Engineer: The surface our binder covers is a stretch of strands, a helix and the surrounding loops on a PDZ domain-containing protein from Polyangiaceae.

The target sequence is: MLMAAGCSASVGSIGAVLGRDNESEALHVRDVPPGLAAERAGLIPGDEILMIDGVYVRDLSSAEVRDRLRGPVGSAVELTVVRGSDVRRVRVVRGALREQEGIKPREERIVP

The starting minibinder, 83 residues long, is: MITAIELFESMKEAIKKSGDPILIFVLLRVAEHLLKENAEIILPDEYDSEDTRKFIEDFKKMSKEGKEELVKLIRELAEEYRQ

Structure prediction before any mutation:
């Protein structure tokens, strides 16, 4: 009965590989592995993340970015994303940390 | 300094230990971006481990020629897994 009372059972994330430019500090999506929350939310490589829950990423250290993207499984984080000339708000529902069998929505035959 | 072949072998052991062949494609994309950009990689918790962090650190220290060779090796491995 413990930790289950009104709290998520585990910590989730958005499941995207991000790159932060060392000079400009711009934050971009660099990979979207299949079966994780970023893919479900429609993020694609090349997207720039300007804000996380209304806070500009340039005001955040990389550790703070990581911390704000983490949260209870099933909770959402709101990203302000630039794609080309479009700016949009993307709601990403955090998924469970990977279990080995549950994240293979890719085409068959990538496993030996 | 670690060589491209040494890091490639270390990466293959990490992938085997993880049991997740998708990691090949994740590390390929990371390596390709690090070859082209001066950037910090922020891995999602699903792929954030001592092994993957060490891979990134070691890759960043390699010469450009070593990085290019390693990317080629990882691409070849990834192609084997696509079959």

Analyst: All structures and binding effects here are predictions, and none of these binders has been made or assayed. At the start, the binder's strand pairs with a target strand, with further contacts from its second helix and the flanking loops.

Engineer: How does S18L+F25M+N38Y compare with the start?

Analyst: It ranks far worse, with no reliable placement on the target. Binder N38 hydrogen-bonds to target N22, and a bulky tyrosine may not fit there. S18 and F25 offer little contact, but their replacements could also be responsible.

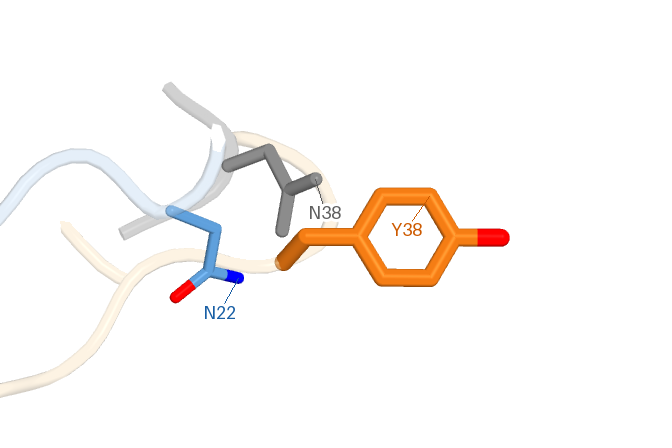
N38Y is shown beside target N22, with the old side chain gray, the new one orange and the target blue. Each close-up shows one of several predicted models, with close polar atoms joined by dashes; the text goes by what most predictions agree on, which may be fewer bonds.

Engineer: What about H33D+P44M?

Analyst: Predicted binding is greatly reduced, and the pose is uncertain. Binder H33 lies against target R30 and bonds to its backbone, while P44 nestles against target G15, A16 and V17. Flexible methionine may lose the shape that proline gives this loop.

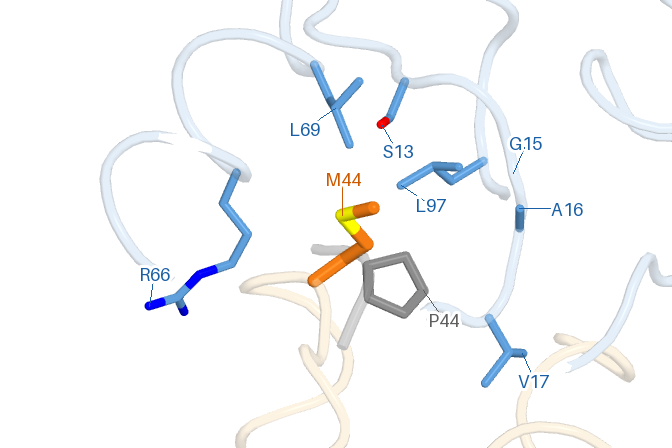
P44M is shown with target residues including G15, A16 and V17.

Engineer: And R29W+I42T?

Analyst: This candidate ranks far below the start and has no dependable pose. Binder R29 rests on target D31, and I42 contacts target S62 and V65 while pairing backbones with target L18. Losing either the complementary charge or the hydrophobic bulk could hurt.

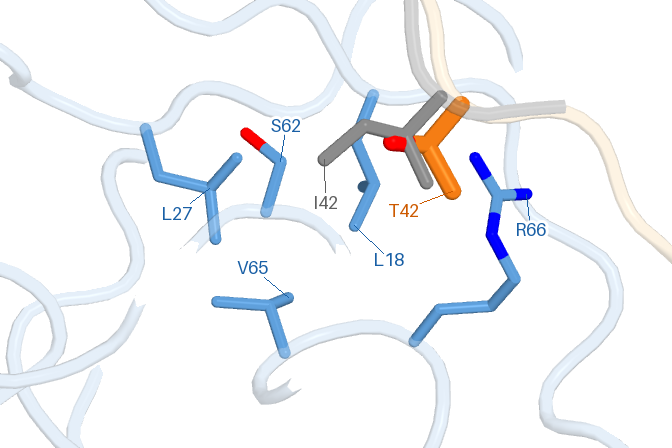
I42T is overlaid on the earlier pose near target L18, S62 and V65.

Engineer: What does V30M+H33Q+N38H do?

Analyst: It is predicted to bind much more weakly. Binder V30 only grazes target V17, whereas H33 and N38 engage target R30 and N22. Histidine may fail to reproduce asparagine's hydrogen bonding, but the new contacts are too uncertain to tell.

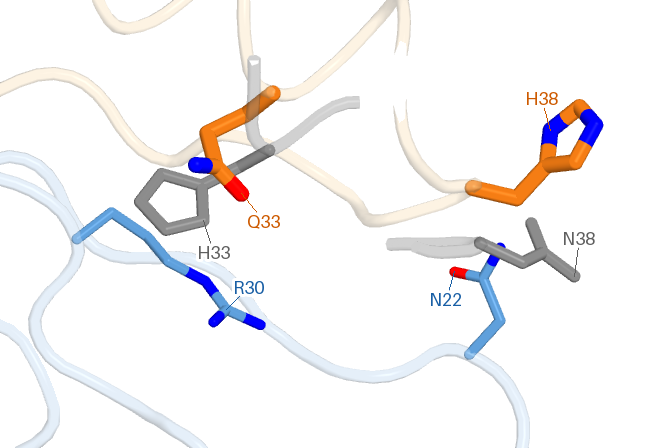
N38H+H33Q is shown with target N22 and R30.

Engineer: How does L43Y+E46Q+Y47I fare?

Analyst: It ranks far worse, without a trustworthy pose. In the start, L43 touches target V17, Y47 touches target P33, and E46 hydrogen-bonds to target S13 while lying against target L36 and L97. Reshaping so much of one loop may spoil its fit.

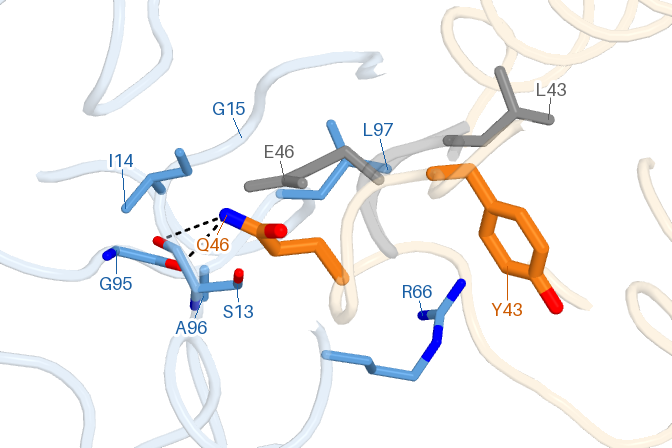
E46Q+L43Y is shown with target residues including S13, R66 and L97.

Engineer: What happens with D20V+E37D+I41V?

Analyst: Predicted binding falls sharply, and placement is unreliable. Binder E37 forms a salt bridge with target R30, I41 skims target V17 through G19, and D20 has no steady partner. The replacements that touch the target are conservative, so the contacts leave this drop unexplained.

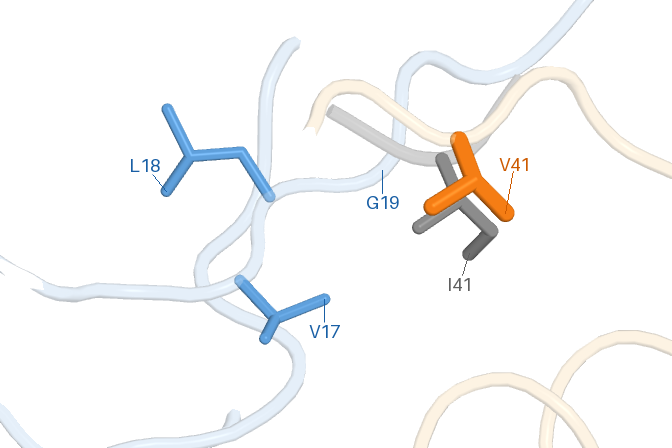
I41V is shown beside target V17, L18 and G19.

Engineer: And A39D+Y47D?

Analyst: Much weaker binding is predicted, with no clear pose. Binder A39 sits lightly against target R20, D21 and N22, and Y47 covers target P33. Aspartate might be repelled by target D21, and it is a poor substitute for a ring against proline.

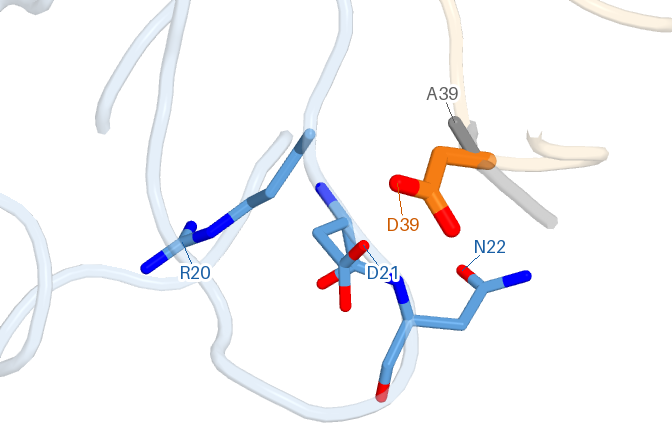
A39D is overlaid on the earlier pose beside target R20, D21 and N22.

Engineer: Where does D20V+V26E+E40L land?

Analyst: It ranks far worse, so the start remains the current lead. The pose is unresolved, but V26E puts charge where valine meets nonpolar target P33, and E40L removes the side chain that hydrogen-bonds to target S62. Either could be costly.

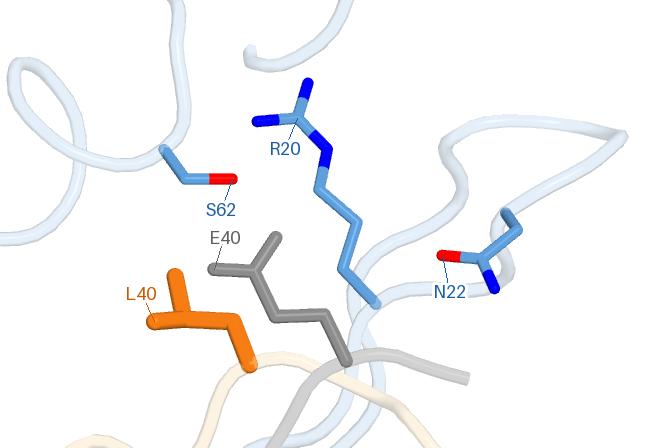
E40L is shown with target R20, N22 and S62.

Engineer: What about S10I+K60Q?

Analyst: This ranks better and becomes the current lead. The positions lie in the binder's first and third helices, and neither holds a target contact before or after. Any benefit may come through the binder's own fold.

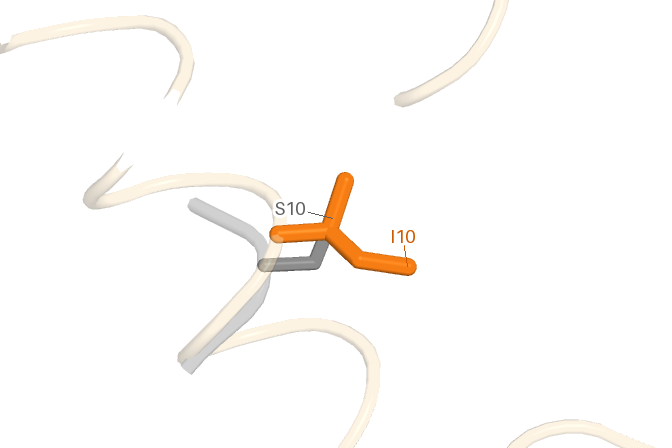
S10I is shown with no target residue close enough to draw.

Engineer: On that background, what does H33S+E37D+A39V do?

Analyst: Predicted binding is improved, and all three carry forward. S33 retains packing and hydrogen bonding with target R30, and D37 keeps the salt bridge. V39 now rests against target R20, which alanine hardly reached. Valine also suits strands, so it may contribute, though its effect is not isolated.

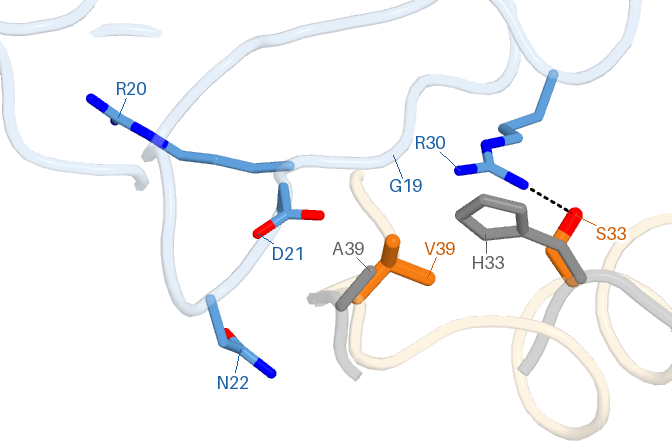
A39V+H33S is shown with target residues including R20 and R30.

Engineer: How about S18I+G19F+V39E?

Analyst: It ranks far worse than the current lead. The pose shifts, although E39 contacts target G19 and R20 and gains a salt bridge to target R30. Binder positions 18 and 19 still lack steady contacts, but losing glycine may strain that loop. An added salt bridge does not guarantee a better candidate.

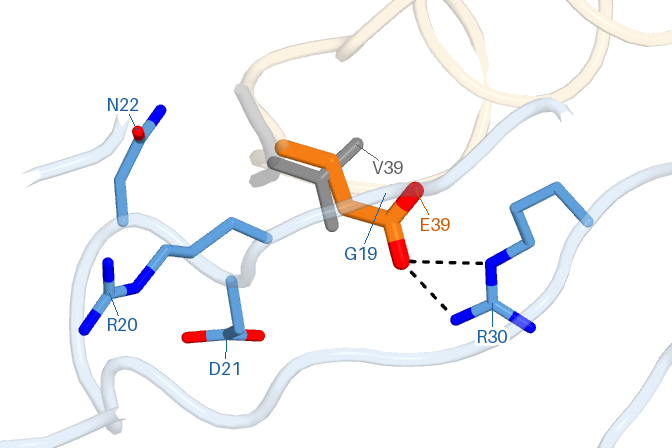
V39E is shown with target residues including G19, R20 and R30.

Engineer: And I22V+D37G+D58E?

Analyst: Predicted binding is reduced. Binder V22 still meets target P34, and position 58 stays out of contact. G37 loses the salt bridge to target R30, and binder S33 stops packing against that arginine, which suggests that the looser hold there matters.

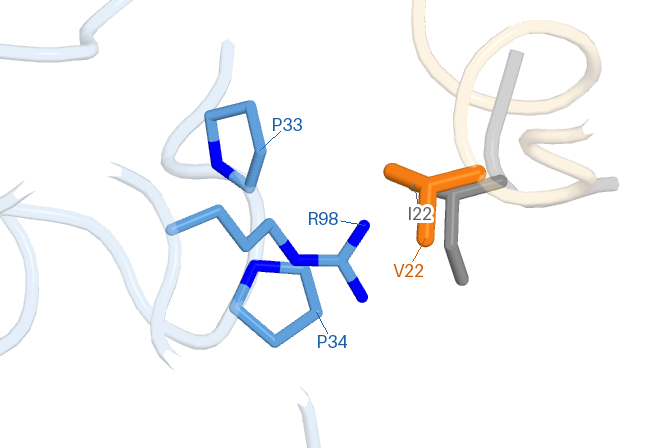
I22V is shown near target P33, P34 and R98.

Engineer: What comes of N38Y+V39I+D45L?

Analyst: It is predicted to bind far more weakly, with no credible placement. The replacements alter the partners of target N22 and R20 and remove binder D45's salt bridge to target R70. Replacing N38 again accompanies a large drop, though never as the sole change.

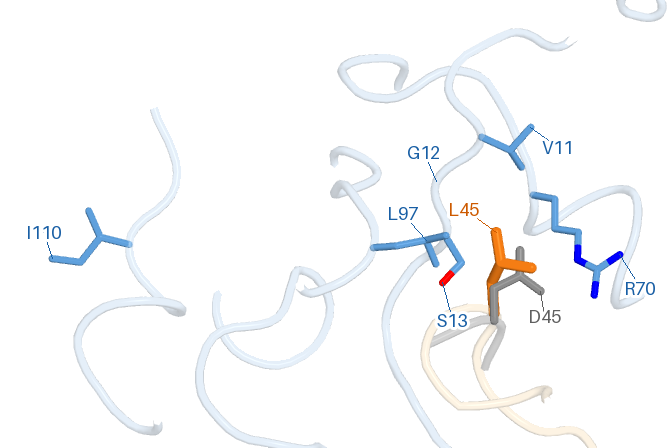
D45L is shown with target residues including S13, R70 and L97.

Engineer: What about G19S+I42R+D45P?

Analyst: That ranks far worse, and its pose is doubtful. In the current lead, I42 sits against target L18, V65 and R66. Arginine would bring positive charge into a largely hydrophobic site beside another arginine, a plausible cause, though the binder also loses G19 and the D45 salt bridge.

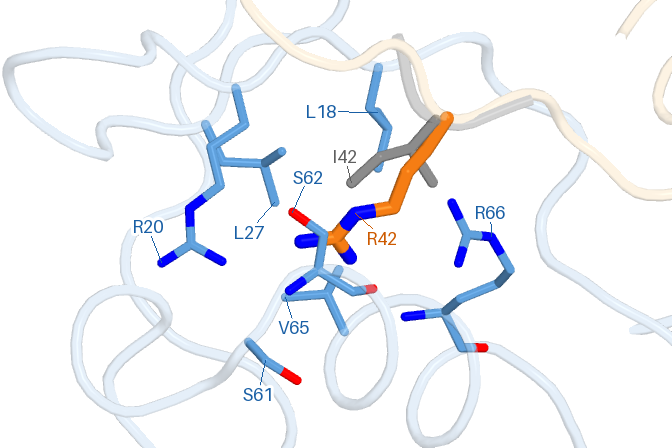
I42R is overlaid on the earlier pose near target L18, V65 and R66.

Engineer: And D45P+E46T+G66D?

Analyst: It is predicted to bind more tightly and becomes the current lead. P45 gives up the salt bridge but stays against target S13 and R70 and reaches target L97. T46 keeps target L36, adding packing and a backbone hydrogen bond at target L97. Binder position 66 remains without a partner, and I42 loses touch with target V65. The closer loop fit may outweigh those losses, and D45P is evidently tolerated in this company.

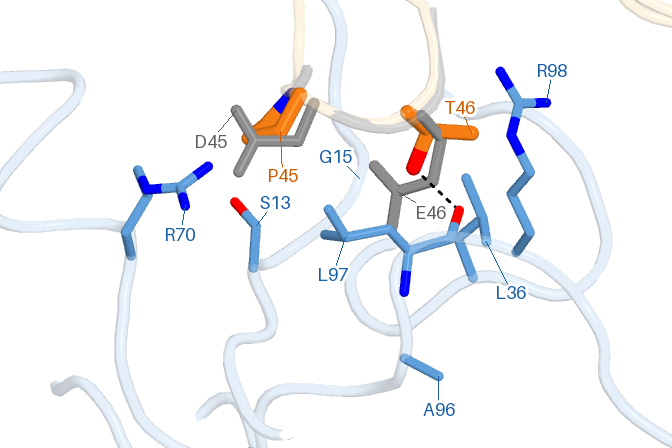
D45P+E46T is shown with target residues including S13, L36, R70 and L97.

Engineer: How does I2P+F25G+L28F compare?

Analyst: It ranks worse. Binder position 25 only brushes target D31 either way, and the others make no lasting contact. The interface offers no explanation, but glycine may destabilize the second helix.

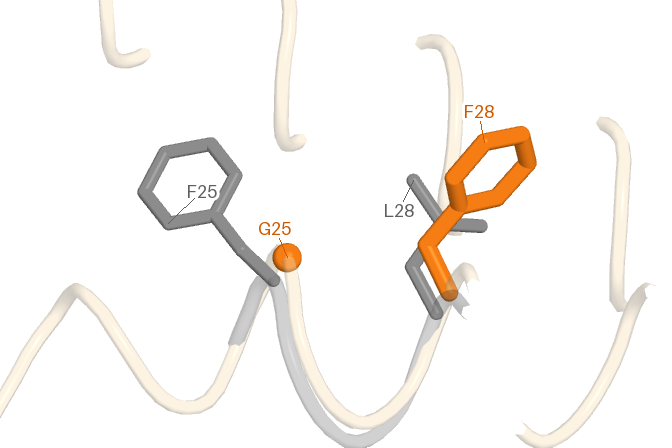
F25G+L28F is shown with no target residue within drawing range.

Engineer: What does K54F+I74L do?

Analyst: Predicted binding is essentially unchanged, so the current lead stays. These positions, in the binder's third and fourth helices, have no steady target contact in either form.

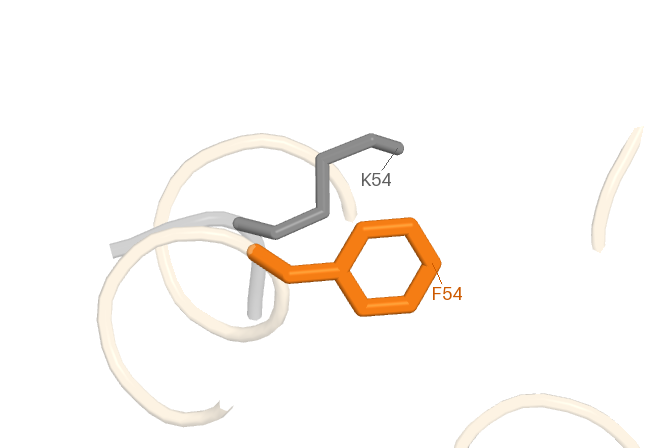
K54F is shown with no target residue near enough to include.

Engineer: Which design is best overall?

Analyst: The one carrying S10I+H33S+E37D+A39V+D45P+E46T+K60Q+G66D, which ranks far better than the start and has a confidently predicted interface.

Its sequence is: MITAIELFEIMKEAIKKSGDPILIFVLLRVAESLLKDNVEIILPPTYDSEDTRKFIEDFQKMSKEDKEELVKLIRELAEEYRQ

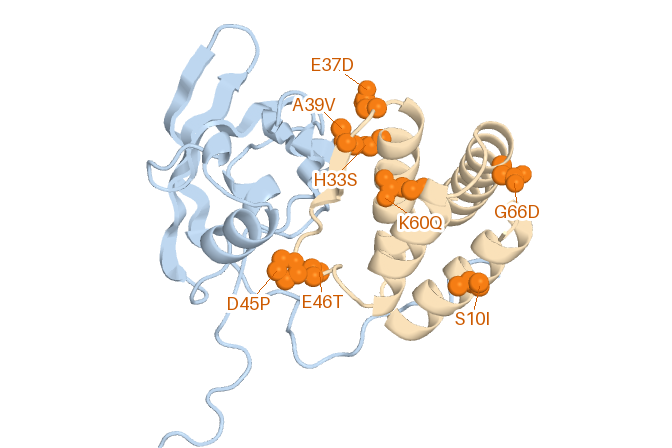
The final complex shows the target in pale blue, the binder in pale orange and the side chains that differ from the start as orange spheres.

Engineer: What does this target want from a binder?

Analyst: The predictions favor backbone pairing of binder N38, E40 and I42 with target N22, R20 and L18. Along that stretch they favor asparagine at 38, a compact valine at 39, a hydrogen-bond partner for target S62 at 40, and a hydrophobic side chain at 42. Target R30 suits an acid at binder position 37, with a small polar residue accepted at 33.

After the strand, the favored loop has prolines at 44 and 45, threonine at 46 against target L97, and an aromatic ring at 47. That ring joins nonpolar I22 and V26 in covering target P33 and P34, while R29 meets target D31. In the final model, binder D20 also forms a salt bridge with target R98, and I15 and L77 contact target I110 and V111.

The predictions argue against charge at binder positions 26, 39, 42 and 47, against replacing N38, and against glycine at 25 or 37. Every candidate combines replacements, so each of these preferences remains an inference.